# Mutating a nanobody against a bacterial PIN family protein

A glutamate on one of the target's helices sits among other acidic residues, close to a leucine and a short stretch of strand. This is the site a nanobody faces on our target, the putative PIN family toxin component of a bacterial toxin-antitoxin system.

Target sequence: MAKERVILDVNVWISGLLWTGTPNRLIQAAEDGDLTLVTTPAIVEEIRGAFARPKFAARITALNTSMGELMESLLSIVEVIQDPRIEAVISQDPDDDKILACAVAAGAGSIVSGDHHLLALKRYSGIPIVTPKQFWDAWAKRPE

Starting nanobody: EVQLVESGGGLVQAGGSLRLSCVASGITFGLKAMAWYRQPPGNERDWVATIAGSKKYYADSVKGRFTVSRDNAKNTLYLQMNSLEPEDTATYYCWDIVRNIWGQGTLVTVSS

This is the structural model for those sequences.
């Protein structure tokens, strides 16, 4: 059975790598090989930039880890595909456009986000946009 | 202070090969996530390859022709470029993703 391909927005990645909770459970499922997380170089650059923000420094220290180890972990879990060309503005936010474009290029079954702008679309190109909790609740009910 | 220095660029005929090196100086706890980018003349910087742990990722245009690798004992990142095409002409940069440090670049020119 083909594994579902899933796109996480930047903040879901941050939450999942730094805290326990539903975003973390999604990342664990990918580590276990039960689903495929897909990303692009541009999204990876954005995640790196987010981890560099001072507000996460104390949490990273508390986990006895480093930004280097977090980025190594992320990159060892994901599938990286070429940044798709974005010919026209898809949304009001260029960062959301990268997520949407990645989802289409990846053949994703879901986009997982906590961002109200993405969630308001509900779907993009037939791909549902859901919260981490919505994804996990449906995932937990799936046939094994 | 960490610095990245690329080398190995030059002029090569189409179909030829080059190996680029990126030597990190100033620290010694091993290379982490690293990438190669290239900037063709008059164009924006393009992603070429990423290496993290045992994983290697490639842009579609270089898959099967380029191989990224690293030697942590030498703090050196490599890019083996085979079957070079004129479209590969660019300045090649290494990027230490974690430290957000770029090298100065090495020019590769592929003649037809």
């Amino acid at each position: 059975m083909a594994k579902e391909r899933v796109i996480l927005d930047v903040n879901v990645w941050i939450s999942g790598l730094l805290w326990t909770g539903t975003p973390n459970r999604l990342i664990q499922a990918a580590e276990d090989g039960d689903l495929t997380l897909v990303t692009t170089p541009a999204i990876v650059e954005e995640i790196r930039g987010a981890f560099a923000r001072p507000k996460f420094a104390a949490r990273i220290t508390a986990l006895n880890t480093s930004m280097g180890e977090l980025m190594e972990s992320l990159l060892s879990i994901v599938e990286v595909i070429q940044d798709p060309r974005i010919e026209a503005v898809i949304s009001q936010d260029p960062d959301d456009d990268k997520i949407l474009a990645c989802a289409v290029a990846a053949g994703a079954g879901s986009i997982v986000s906590g961002d109200h702008h993405l969630l308001a679309l509900k779907r993009y190109s037939g791909i549902p946009i859901v919260t981490p909790k919505q994804f996990w609740d449906a995932w937990a009910k799936r046939p094994e | 202070e960490v610095q990245l220095v690329e080398s190995g660029g030059g002029l090569v005929q189409a179909g030829g090969s080059l190996r680029l090196s990126c030597v990190a100086s100033g620290i010694t706890f091993g290379l982490k996530a690293m990438a190669w980018y290239r900037q063709p003349p008059g164009n924006e910087r393009d992603w070429v390859a990423t290496i993290a742990g045992s994983k290697k990722y490639y842009a579609d245009s270089v898959k099967g022709r380029f191989t990224v690798s690293r030697d942590n004992a030498k703090n050196t990142l490599y890019l083996q470029m085979n079957s070079l095409e004129p479209e590969d002409t660019a300045t090649y940069y290494c990027w230490d993703i974690v430290r957000n440090i770029w090298g100065q670049g090495t020019l590769v020119t592929v003649s037809s």

Residues are numbered sequentially along each chain, without an antibody numbering scheme. The structures and outcomes here are all predictions, with no measured affinities behind them.

That glutamate is the target's E72. At the start, it hydrogen bonds to the backbone of the nanobody's A33 and G53 and forms a salt bridge with framework residue R70. Each mutant is made from the best design so far, the working design, and compared with it.

1. V98→I, in CDR3, ranks far lower. The valine rests against M67 and G68 on the target's helix, whereas the mutant cannot be placed on the target with confidence. Isoleucine adds just one carbon, which suggests there is little room here.

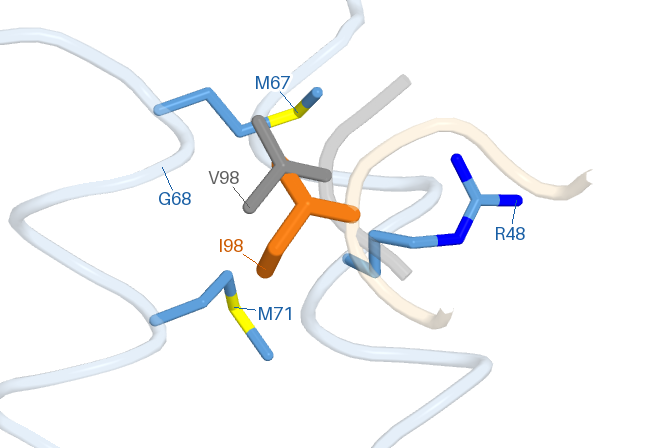
V98→I near target residues R48, M67, G68 and M71, with the old side chain gray, the new one orange and the target's residues blue. Each close-up shows one of several predicted models, with close polar atoms joined by dashes; some don't hold up in repeat predictions, and the text doesn't count them.

2. G53→R, in CDR2, has a positive predicted effect. Glycine offers only a backbone hydrogen bond to the target's E72. Arginine keeps it, lies against E72 and adds salt bridges to E69 and E72, a plausible fit for this acidic patch. The nanobody's V98 loses touch with M67, but R53 joins the working design.

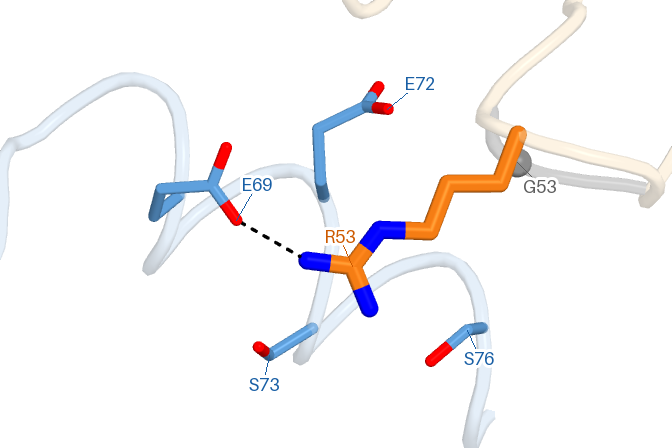
G53→R with the target's E69, E72, S73 and S76.

3. For Y57→V, also in CDR2, the predicted effect is strongly negative. Tyrosine hydrogen bonds to the target's backbone at L75 and V78 and covers E79 and V80. Valine's short side chain cannot form such bonds, which may be why the mutant finds no reliable binding position.

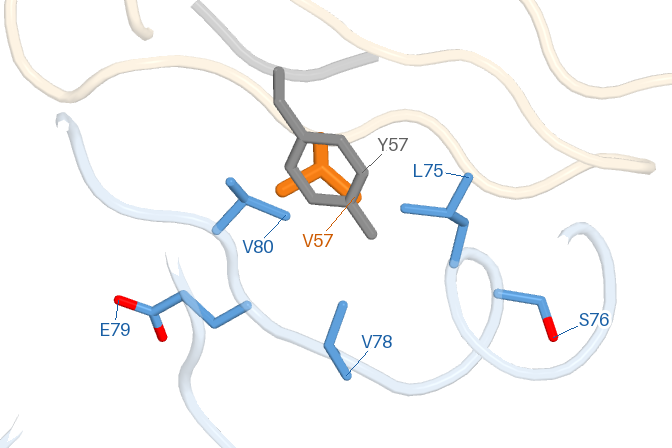
Y57→V beside the target's L75, S76 and V78 to V80.

4. V98→N ranks lower. Valine now touches only the target's G68, while asparagine reaches M67 as well. The extra contact does not help, perhaps because a polar amide sits against these residues without gaining a hydrogen bond.

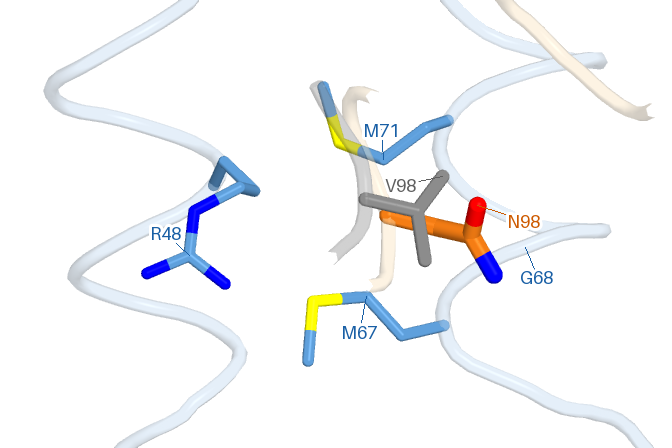
V98→N with the target's R48, M67, G68 and M71.

5. With V98→L, the design ranks much lower. Valine's contact with the target's G68 gives way to an uncertain docking arrangement. Leucine is hydrophobic too, so size or shape is the likelier problem.

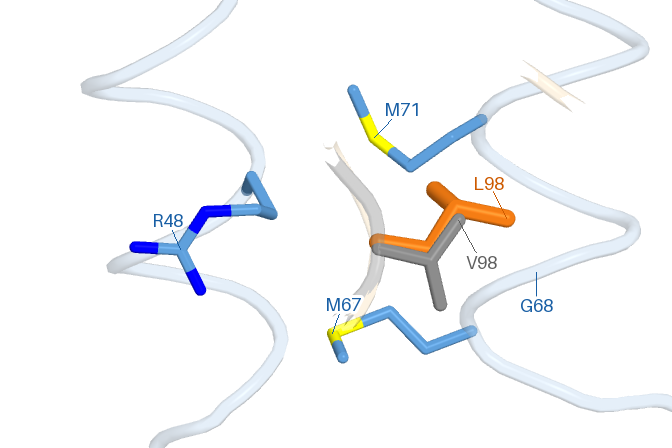
V98→L facing the target's R48, M67, G68 and M71.

6. R53→N leaves the ranking about level. The salt bridges to the target's E69 and E72 disappear, but asparagine keeps the backbone bond and close contact with E72 and adds hydrogen bonds to E72 and S76. Neutral polar bonds can apparently stand in for charge here. The working design keeps R53.

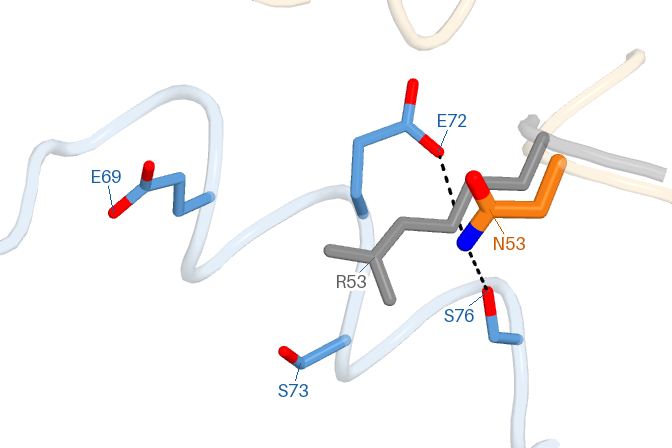
R53→N among the target's E69, E72, S73 and S76.

7. I97→D, in CDR3, has a large negative predicted effect. Isoleucine only grazes the target's R48, M71 and L75, yet the aspartate mutant has no dependable placement. Although R48 could offer a salt bridge, putting a charge beside methionine and leucine probably costs too much.

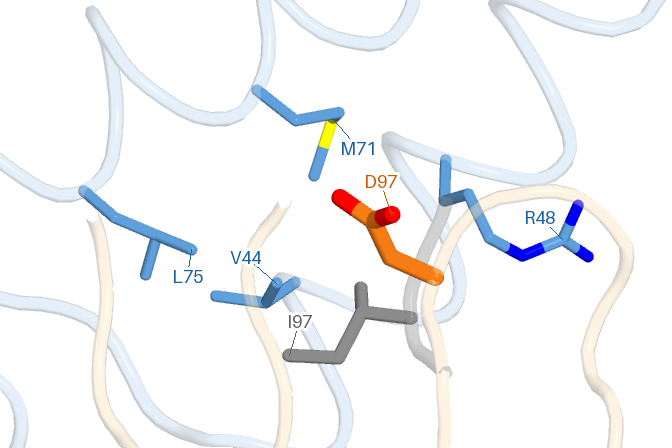
I97→D, laid onto the earlier design's pose, with the target's V44, R48, M71 and L75.

8. V98→I, this time with R53 present, ranks far lower. Isoleucine keeps valine's contact with the target's G68 and also reaches M71. The contacts alone do not explain the drop, though glycine lets a partner come very close to a helix, where extra bulk may be hard to fit.

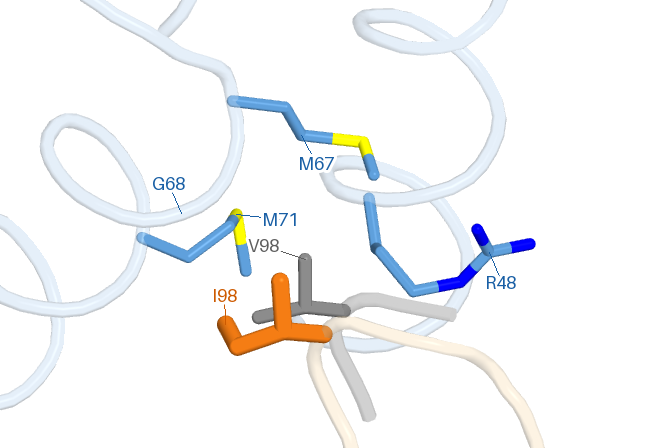
V98→I alongside the target's R48, M67, G68 and M71.

9. The predicted effect of R53→Y is sharply negative. Tyrosine retains the backbone bond and contact with the target's E72 but loses the salt bridges. Asparagine loses those too without harm, so the likely difference is that the bulky ring makes no replacement hydrogen bonds.

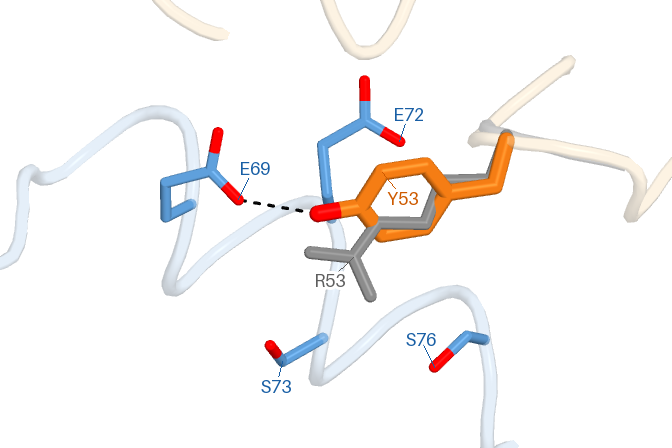
R53→Y with the target's E69, E72, S73 and S76.

10. Y57→N ranks higher. Tyrosine's hydrogen bonds to the target's backbone at L75 and V78 become bonds at V78 and V80, and contact with E79 and V80 survives. An amide can both donate and accept hydrogen bonds, which probably suits the edge of a strand. The nanobody's R53 also gains contact with S76, and N57 is carried forward.

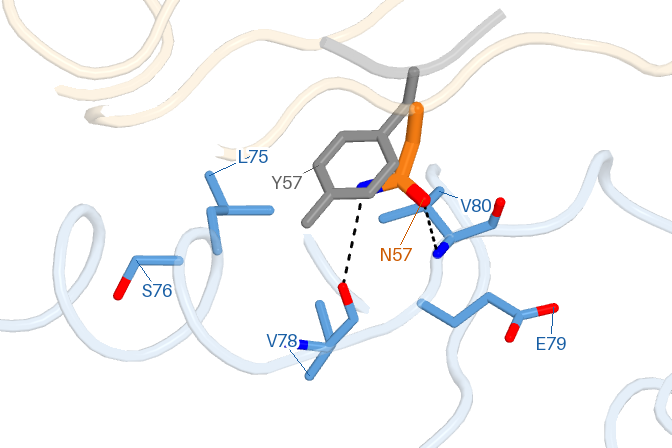
Y57→N next to the target's L75, S76 and V78 to V80.

11. L31→M, in CDR1, makes no appreciable difference to the ranking. Leucine has no consistent contact with the target, and methionine merely brushes E72. This position seems peripheral, and L31 stays.

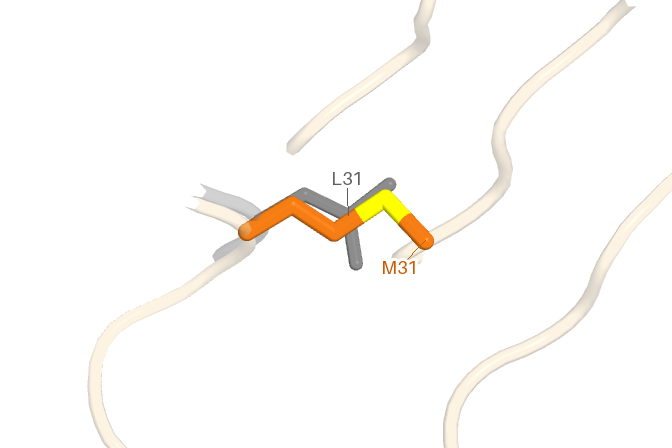
L31→M, with no target residue close enough to be drawn.

12. A33→K, in CDR1, ranks far lower. Alanine's backbone hydrogen bonds to the target's E72, while the lysine mutant cannot be docked convincingly. A positive charge looks attractive near glutamate, but with the backbone already so close, a long side chain may have nowhere to go.

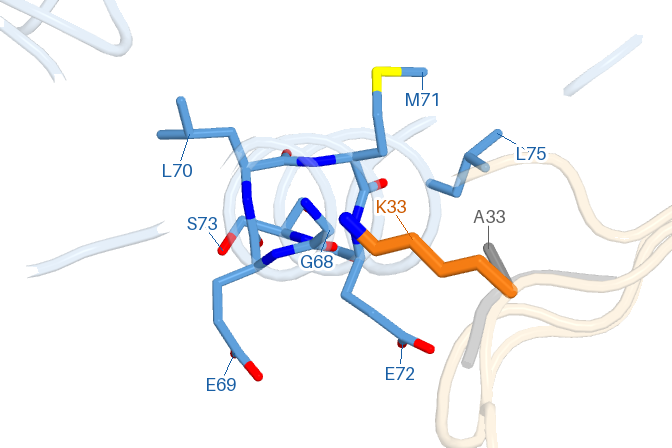
A33→K, laid onto the earlier design's pose, with the target's G68 to S73 and L75.

13. For A52→L, in CDR2, the predicted effect is heavily negative. Alanine's methyl group sits against the target's L75, and with leucine the arrangement of the complex becomes uncertain. The chemistry is still hydrophobic, so crowding is a reasonable explanation.

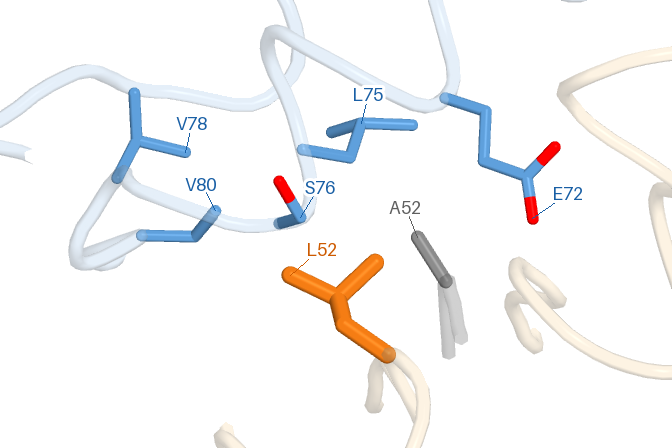
A52→L near the target's E72, L75, S76, V78 and V80.

14. N100→A, in CDR3, ranks far higher. Both residues touch the target's R48. Elsewhere, the nanobody's A52 gains contact with E72 and its W95 loses contact with E45. These changes do not clearly explain so large a gain, though a smaller side chain may let the nanobody settle more comfortably. A100 enters the working design.

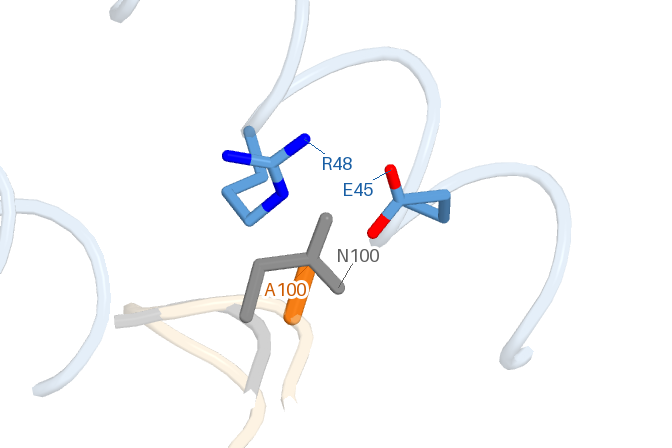
N100→A with the target's E45 and R48.

15. A100→D has a strongly negative predicted effect. Aspartate keeps the contact with the target's R48 and adds a salt bridge to it, but also comes close to the like charge of E45. The nanobody's W95 touches E45 again. Repulsion, perhaps with the added size, appears to outweigh the new ion pair.

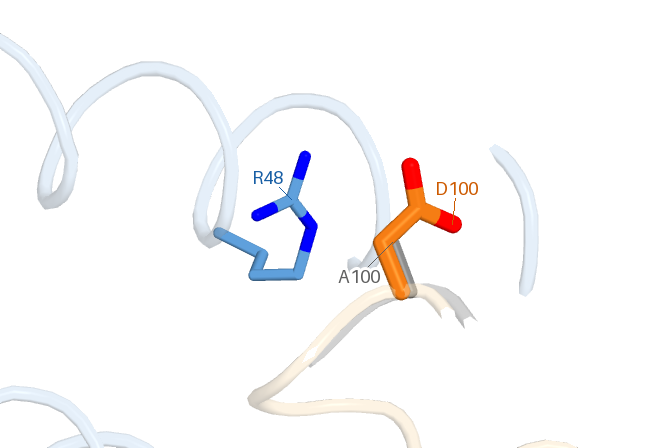
A100→D beside the target's R48.

16. The A100→Y mutant ranks much lower. Tyrosine spreads across the target's E45 as well as R48, and the backbone of the nanobody's V98 gains a hydrogen bond to R48. Despite these additions, it joins asparagine and aspartate below alanine, suggesting that small size matters most here.

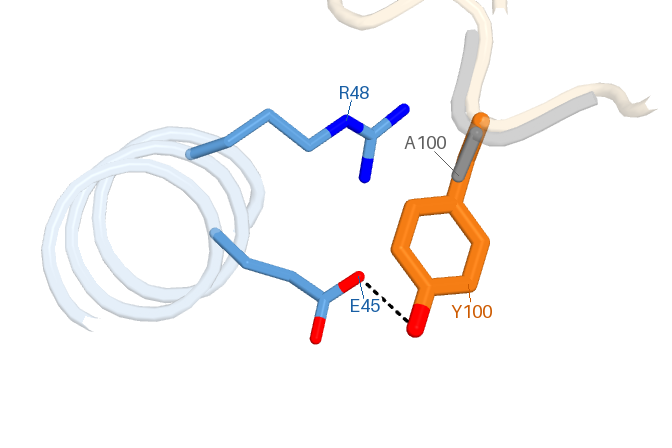
A100→Y against the target's E45 and R48.

17. N57→R ranks far lower. Arginine keeps the hydrogen bond to the target's V78 backbone and still touches V80, but loses the V80 backbone bond and the contact with E79. It forms no salt bridge with that glutamate, and probably fits the strand less well than the compact amide does.

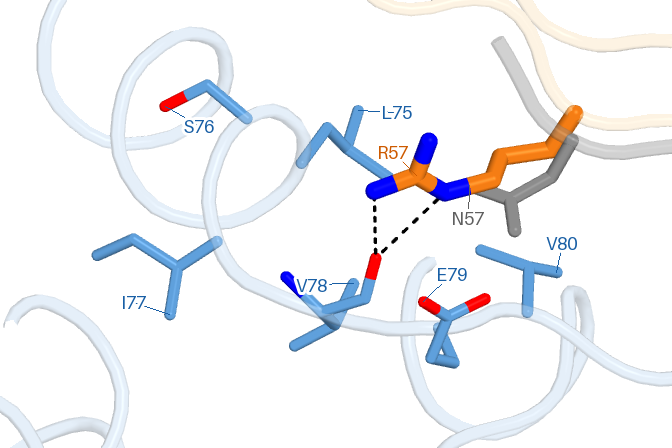
N57→R with the target's L75 to V80.

The best design overall comes from mutant 14 and carries G53→R, Y57→N and N100→A. It ranks far higher than the start, and its interface is predicted with confidence.

Final nanobody: EVQLVESGGGLVQAGGSLRLSCVASGITFGLKAMAWYRQPPGNERDWVATIARSKKNYADSVKGRFTVSRDNAKNTLYLQMNSLEPEDTATYYCWDIVRAIWGQGTLVTVSS

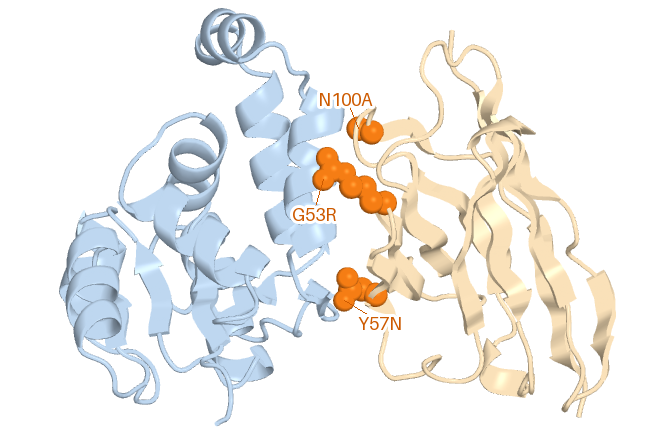
The whole final complex, with the target pale blue, the nanobody pale orange and side chains that differ from the start as orange spheres.

## What this target wants from a binder

The predictions favor polar partners for the target's acidic helix. In the final model, E72 forms salt bridges with the nanobody's R53 and R70 and a hydrogen bond with the backbone of A33. The target's E69 pairs with K32 and R53, and S73 also hydrogen bonds to R53. At position 53, asparagine does about as well as arginine, while tyrosine does far worse.

Along the target's strand, the preferred partner is asparagine at nanobody position 57, bonding to the backbone of V78 and V80. Framework residue W47, never varied here, covers the target's P41 and V80 to Q82. The target's L75 is met by the nanobody's hydrophobic A52 and I97.

Elsewhere, the predictions favor compact side chains on the nanobody: alanine at 33 and 52, valine at 98 against the target's G68, and alanine at 100 against its R48. They argue against extra bulk at these positions, aspartate at 97 or 100, and valine or arginine at 57, even when the replacement promises another contact or a salt bridge.